Biochemist: The target is a helix-turn-helix domain containing protein from Thiotrichaceae.

Target sequence: MKFAQPIPEEIRVTLQEMYMNHPTFRCRQRAQAILLSTRGFTLAELWSILDVRRDAISEWLDRWEHEGLLGLYDRPRSGCPRIYTEAEVALLKTLVDEEPRQIKTAQTKLADLTQKVASTSTLKRLLKKSSTTSGSGCVTH

Starting nanobody, numbered sequentially like the target: QVQLVESGGGLVQAGGSLRLSCAASGSISNSFMMGWYRQAPGKQRELVAAILSNGKIDYADSVKGRFTLSRDNAKNTVYLQMNSLKPEDTAVYYCNVDSKGDYWGQGTQVTVSS

Predicted starting complex, target first:
């Protein structure tokens, strides 16, 4: 599946509004992918433009084809709450950059600043995960 | 409402160059994308080159290294510099600006003789 099918003007406007204004970065990115695909951008072009994996683009096109707009939203995840905001993950990166070999120090400082406590294993996973994608990490034990 | 006027097409020998221009009647600085498509006889319209809202420029593989897309926001104009032209580049070239509306020019013929 290489391209989204052509869409009516009212759907195009809705996707442009989602791309411009939706609060969730990944939802904006998915809307952009659909819009560009309807305009003849290949999977390879979308992968490069959006800096995401090719299989992610293919998955987004499949969800769009099957579910329409609903396919572009983050799916609910039961039993897997997000512990830190994007701002808090950025703060964690800053704390680790100050003392790269002392994750427990970053853990303590982050807990003091956010009033949330996560294991060092969770923090290491957040640092690894955030280097590859942003916005919707879910941390499990 | 945006009107688009293409110019710069014509007949050229293989290996030659042309510069296409697309003048817009309104601002293009906030467009989702702008660029050029082409349609050869009996074929579907295909993307040639586009500049996106973040400034990134994308080229079809068949034209990379030969074509250069640029814009002048002060003049509301998009340019396509086409070098090392080949007979397979023969097509009608359409300017497209996708913003609050989806706007297309009427097209300009480019013919590359061998």
């Amino acid at each position: 599946m290489k391209f989204a099918q052509p869409i009516p003007e009212e759907i195009r406007v809705t996707l442009q509004e989602m791309y411009m204004n939706h609060p969730t970065f990944r939802c904006r990115q998915r809307a952009q992918a659909i819009l560009l695909s309807t305009r003849g951008f290949t999977l390879a072009e979308l992968w490069s433009i959006l800096d995401v994996r090719r299989d992610a683009i293919s998955e987004w096109l499949d969800r769009w084809e099957h579910e329409g707009l609903l396919g572009l939203y983050d799916r609910p995840r039961s039993g897997c709450p997000r512990i830190y905001t994007e701002a808090e993950v950025a703060l964690l990166k800053t704390l680790v950059d100050e003392e790269p070999r002392q994750i427990k120090t970053a853990q303590t400082k982050l807990a003091d600043l956010t009033q949330k406590v996560a294991s060092t294993s969770t923090l290491k996973r957040l640092l690894k995960k955030s280097s590859t994608t942003s916005g919707s990490g879910c941390v499990t034990h | 409402q945006v009107q688009l006027v293409e110019s710069g097409g014509g007949l050229v020998q293989a290996g030659g160059s042309l510069r296409l221009s697309c003048a817009a009647s309104g601002s293009i600085s906030n467009s989702f994308m702008m660029g050029w498509y082409r349609q050869a006889p009996g074929k579907q319209r295909e993307l040639v080159a586009a500049i996106l809202s973040n400034g990134k420029i994308d080229y079809a593989d068949s034209v990379k290294g030969r074509f250069t897309l640029s814009r002048d926001n002060a003049k509301n104009t998009v340019y396509l510099q086409m070098n090392s032209l080949k007979p397979e580049d023969t097509a009608v070239y359409y300017c497209n600006v996708d913003s609050k509306g989806d706007y297309w020019g009427q097209g300009t013929q480019v013919t590359v003789s061998s």

Structural biologist: All structures and binding effects here are computed, not measured, and may be mistaken.

Biochemist: What does K56L do in the binder's CDR2?

Structural biologist: Predicted affinity is higher, so this mutant becomes the parent. Lys56 hydrogen-bonds to the backbone of target Ser48 and rests against Ile49, whereas leucine only grazes Ile49. Binder Ala50 gains contact with target Phe41, so a subtle repacking may outweigh the lost bond.

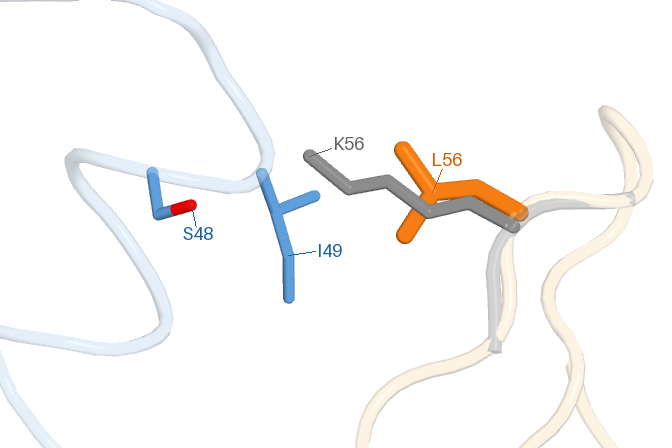
K56L beside target Ser48 and Ile49, with the old side chain gray, the new one orange and target residues blue. Dashes in these pictures mark polar contacts in a single prediction; the description keeps to bonds found in a majority of the models.

Biochemist: And D98E, in CDR3?

Structural biologist: It is far inferior by the score. Asp98 forms salt bridges with target Arg12 and Arg39 and a hydrogen bond with Gln16. Glutamate keeps the charge but yields no reliable pose, suggesting that this network needs the shorter side chain.

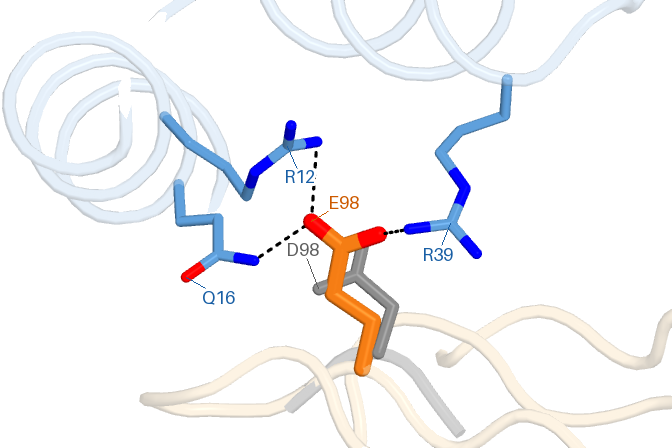
D98E with target Arg12, Gln16 and Arg39.

Biochemist: What about N96D, also in CDR3?

Structural biologist: Predicted affinity is much lower. Asn96 hydrogen-bonds to target Arg39, and although aspartate could in principle form a salt bridge, no dependable complex emerges. Perhaps another negative charge near the binder's Asp98 and Asp102 is unfavorable.

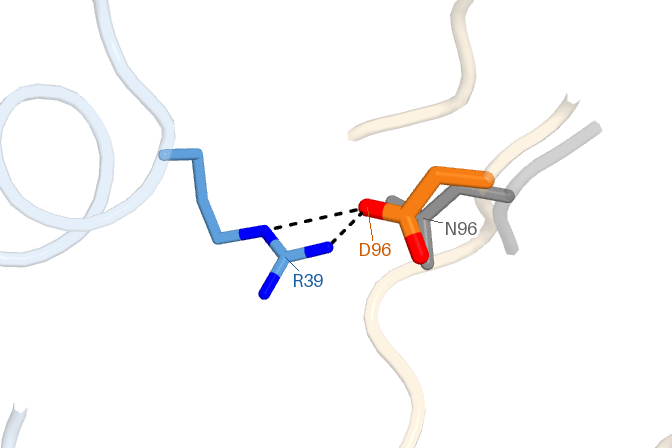
N96D with target Arg39.

Biochemist: How does K100Y fare, further along that loop?

Structural biologist: It is greatly inferior by the score, and its placement is uncertain. Lys100 hydrogen-bonds to target Arg12 through its own backbone, which tyrosine could also supply, so the contacts don't explain the loss.

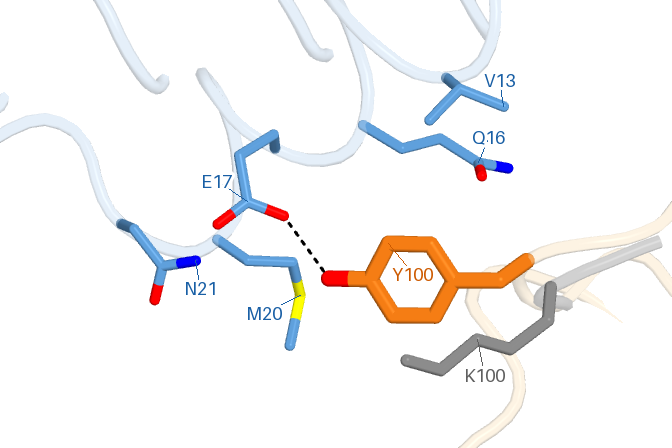
K100Y near target Val13, Gln16, Glu17, Met20 and Asn21.

Biochemist: What happens with D58N in CDR2?

Structural biologist: This mutant is superior by the score and is the new parent. Asp58 lies against target Phe41, Glu45 and Ile49, putting two negative charges close together. Neutral asparagine keeps that packing and hydrogen-bonds to Glu45, apparently turning repulsion into attraction.

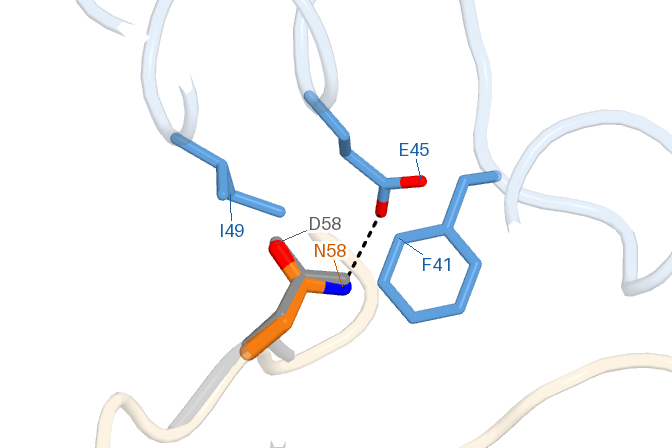
D58N with target Phe41, Glu45 and Ile49.

Biochemist: And L52F, in the same loop?

Structural biologist: Predicted affinity falls far below the parent's. Leu52 nestles against a hydrophobic target patch, formed by helical Leu36 and Ile49 and the loop residue Phe41. Phenylalanine gives no trustworthy pose; its rigid ring probably fits that space poorly.

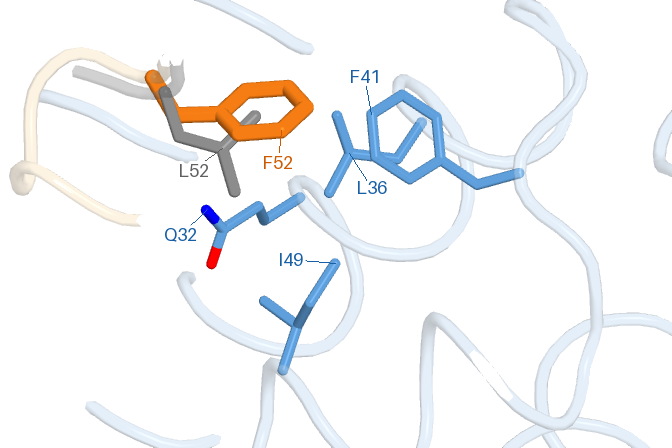
L52F overlaid on the parent's pose, with target Gln32, Leu36, Phe41 and Ile49.

Biochemist: What does F32L do in CDR1?

Structural biologist: It is markedly inferior by the score. Phe32 spreads across target Gln16, Tyr19, Gln32, Leu35 and Leu36, while the smaller leucine loses both glutamines. Other contacts appear, binder Leu56 with target Ile49, Ser99 with Gln16 and Lys100 with Met20, but they seem not to compensate.

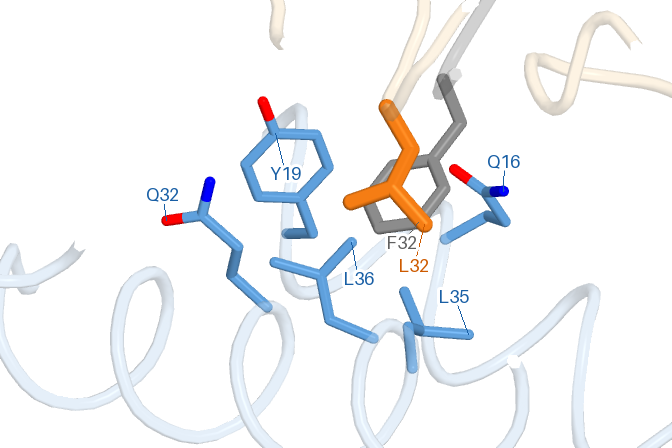
F32L with target Gln16, Tyr19, Gln32, Leu35 and Leu36.

Biochemist: And a larger ring there, F32W?

Structural biologist: Predicted affinity is much lower again. Tryptophan reaches target Arg39 but gives up Tyr19 and Gln32, and binder Leu52 loses target Phe41. The extra bulk appears to disturb the fit.

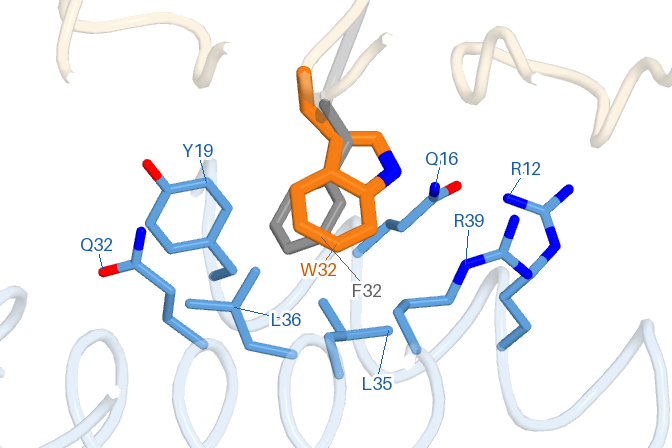
F32W with target Gln16, Tyr19, Gln32, Leu35, Leu36 and Arg39.

Biochemist: How about Y59L in CDR2?

Structural biologist: Predicted affinity is essentially unchanged, and the parent keeps tyrosine. Either side chain only brushes target Glu45, so this position probably contributes little.

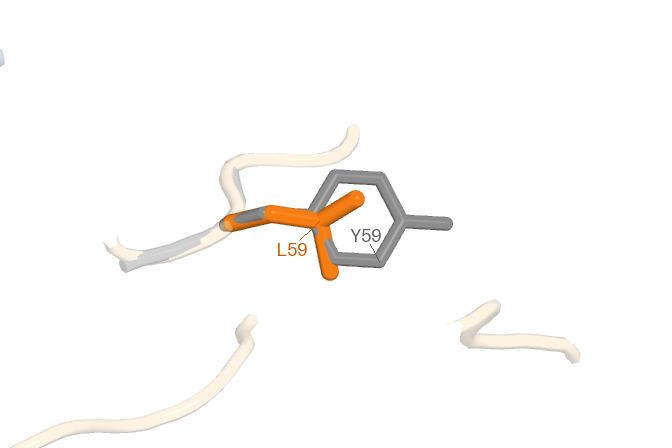
Y59L, with no target residue near enough to be drawn.

Biochemist: Back in CDR1, what about F32K?

Structural biologist: That replacement is far inferior by the score, with no convincing pose. Lysine trades the flat ring for a flexible, charged chain, which is probably costly to bury against target Leu35 and Leu36.

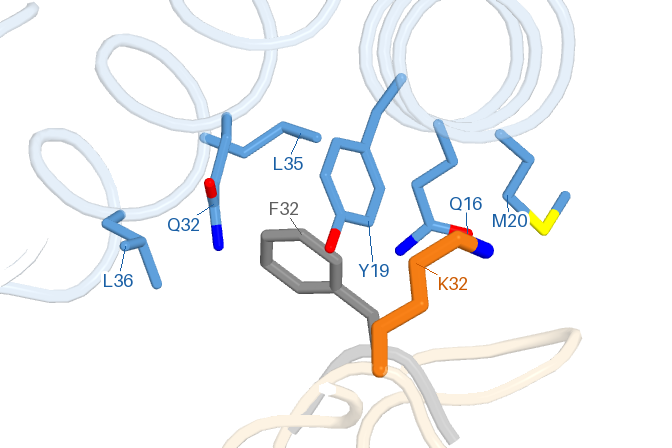
F32K overlaid on the parent's pose, with target Tyr19, Gln32, Leu35 and Leu36.

Biochemist: And M33L, next door?

Structural biologist: It is about level with the parent by the score, and methionine stays. Both side chains lean on target Arg39 and Phe41, suggesting that either medium-sized hydrophobic residue serves.

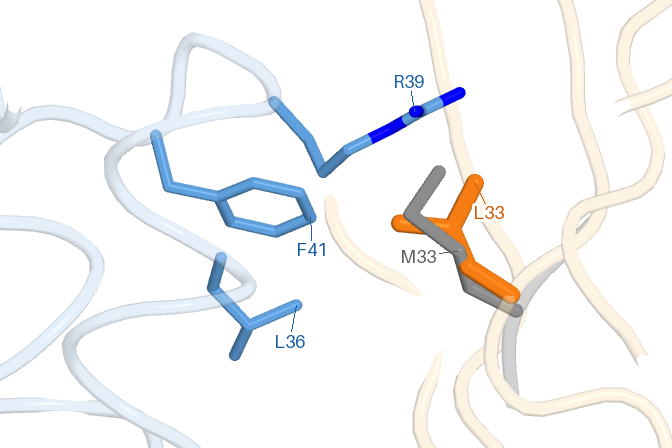
M33L with target Leu36, Arg39 and Phe41.

Biochemist: What comes of D102E in CDR3?

Structural biologist: Predicted affinity is lower. Glutamate retains Asp102's salt bridge to target Arg39 and adds packing against it, so the contacts offer no clear reason. Ordering a longer, more flexible side chain may carry a cost.

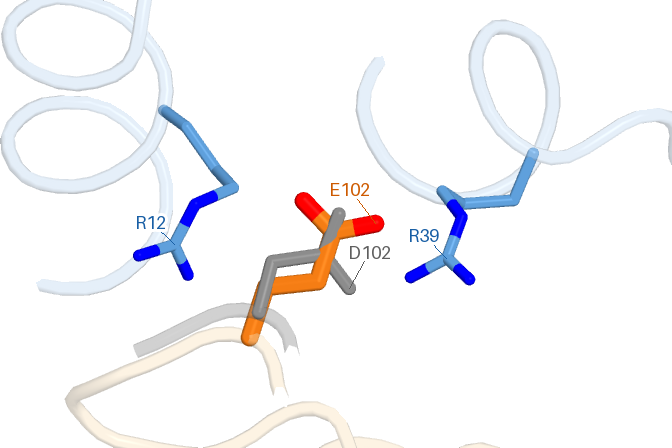
D102E with target Arg12 and Arg39.

Biochemist: What about L52R in CDR2?

Structural biologist: The mutant is far inferior by the score and has no reliable placement. Arginine brings length and charge to where leucine meets target Leu36, Phe41 and Ile49, a likely mismatch for such a nonpolar surface.

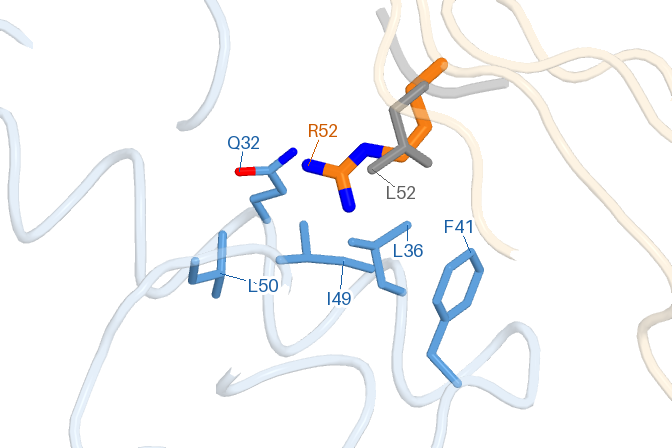
L52R overlaid on the parent's pose, with target Leu36, Phe41, Ile49 and Leu50.

Biochemist: And nearby A50T?

Structural biologist: Much lower predicted affinity results. Ala50 makes only light contact with target Phe41, and with threonine the pose is uncertain. There may be no room for a branched, partly polar side chain.

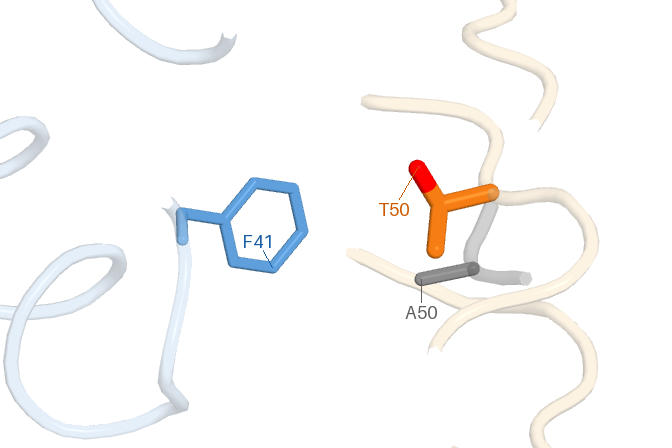
A50T with target Phe41.

Biochemist: How does L52M compare?

Structural biologist: By the score it is greatly inferior. Methionine still touches target Leu36, Phe41 and Ile49, and binder Ser99 gains a backbone hydrogen bond to target Gln16, so the contacts don't account for it. Taken with phenylalanine and arginine, this suggests that leucine's branched shape matters beyond hydrophobicity.

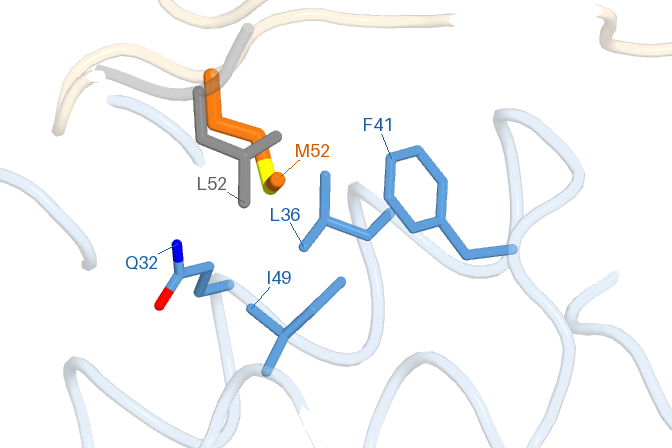
L52M with target Gln32, Leu36, Phe41 and Ile49.

Biochemist: What does D98G do in CDR3?

Structural biologist: Predicted affinity is far lower. Glycine gives up the salt bridges to target Arg12 and Arg39 and the bond to Gln16, scarcely reaching Arg39. Binder Asn30 picks up Gln16, while Phe32 leaves target Gln32 for the two arginines. Alongside the glutamate result, this implies that both charge and length count.

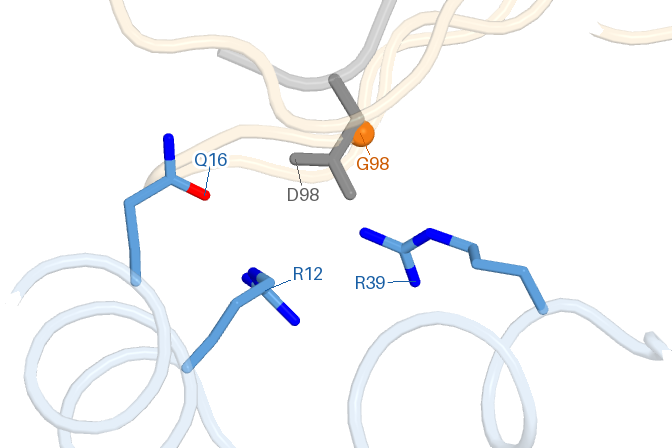
D98G with target Arg12, Gln16 and Arg39.

Biochemist: And S53D in CDR2?

Structural biologist: Predicted affinity is higher, and the replacement is carried forward. Ser53 hydrogen-bonds to target Tyr19; aspartate keeps that bond and also packs against the tyrosine. The added contact may help, as may a carboxylate's strength as a hydrogen-bond acceptor.

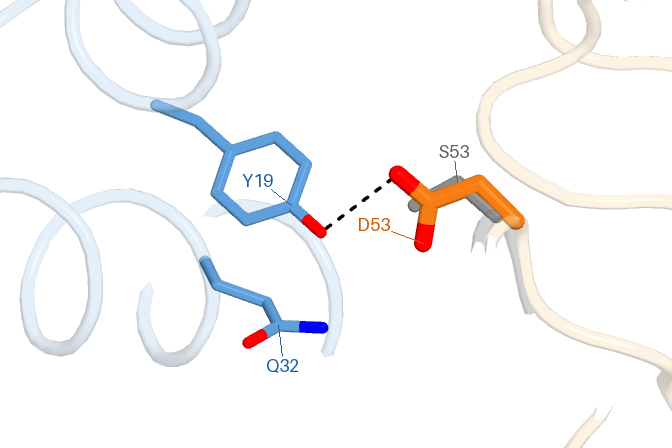
S53D with target Tyr19 and Gln32.

Biochemist: With Asp53 in the parent, what does F32L do?

Structural biologist: It remains far inferior by the score. Leucine keeps target Tyr19, Leu35 and Leu36 but loses Gln32, despite a new backbone hydrogen bond from binder Ser99 to target Gln16. Phenylalanine's broader coverage seems important in both parents.

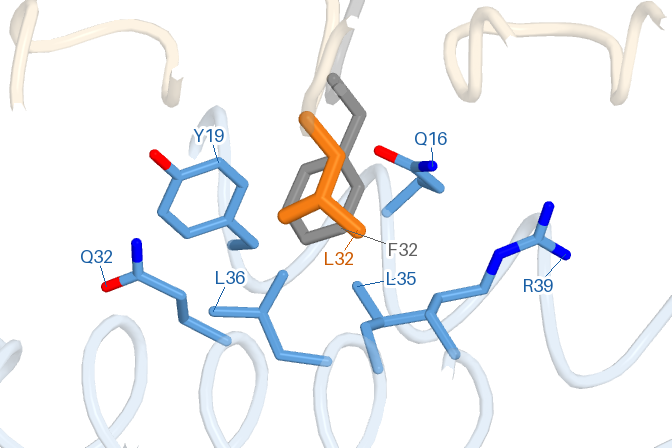
F32L with target Gln16, Tyr19, Gln32, Leu35, Leu36 and Arg39.

Biochemist: Which design comes out best overall?

Structural biologist: The one combining K56L, D58N and S53D, all in CDR2. Its predicted affinity is much higher than the starting nanobody's, and its interface is modelled with confidence.

Final sequence: QVQLVESGGGLVQAGGSLRLSCAASGSISNSFMMGWYRQAPGKQRELVAAILDNGLINYADSVKGRFTLSRDNAKNTVYLQMNSLKPEDTAVYYCNVDSKGDYWGQGTQVTVSS

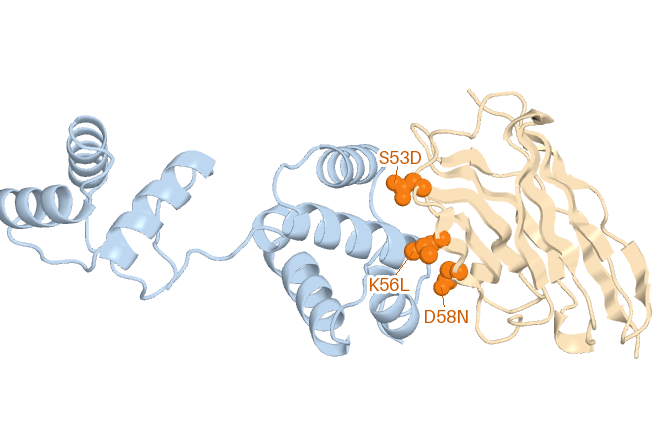
The whole final complex, with the target pale blue, the binder pale orange and side chains that differ from the start as orange spheres.

Biochemist: So what does this target want from a binder?

Structural biologist: The predictions favor a closely fitted hydrophobic core: binder Phe32 against target Tyr19, Gln32, Leu35 and Leu36, and binder Leu52 against target Leu36, Phe41 and Ile49. Around target Phe41 they favor a small Ala50 and methionine or leucine at 33, with framework Leu47 alongside and Tyr37 bonding to the backbone of target Arg39.

The target's arginines are best met by short acidic side chains, binder Asp98 pairing with Arg12 and Arg39, and Asp102 with Arg39, while the backbone of binder Ser99 and Lys100 holds Arg12. In CDR2, the predictions prefer Asp53 facing target Tyr19, neutral Asn58 facing target Glu45, and leucine over lysine at 56.

They argue against changing the size or shape of binder residues 32, 50 and 52, putting charge into that core, lengthening the CDR3 aspartates or removing Asp98. Aspartate at 96, tyrosine at 100 and a negative charge beside target Glu45 are also disfavored.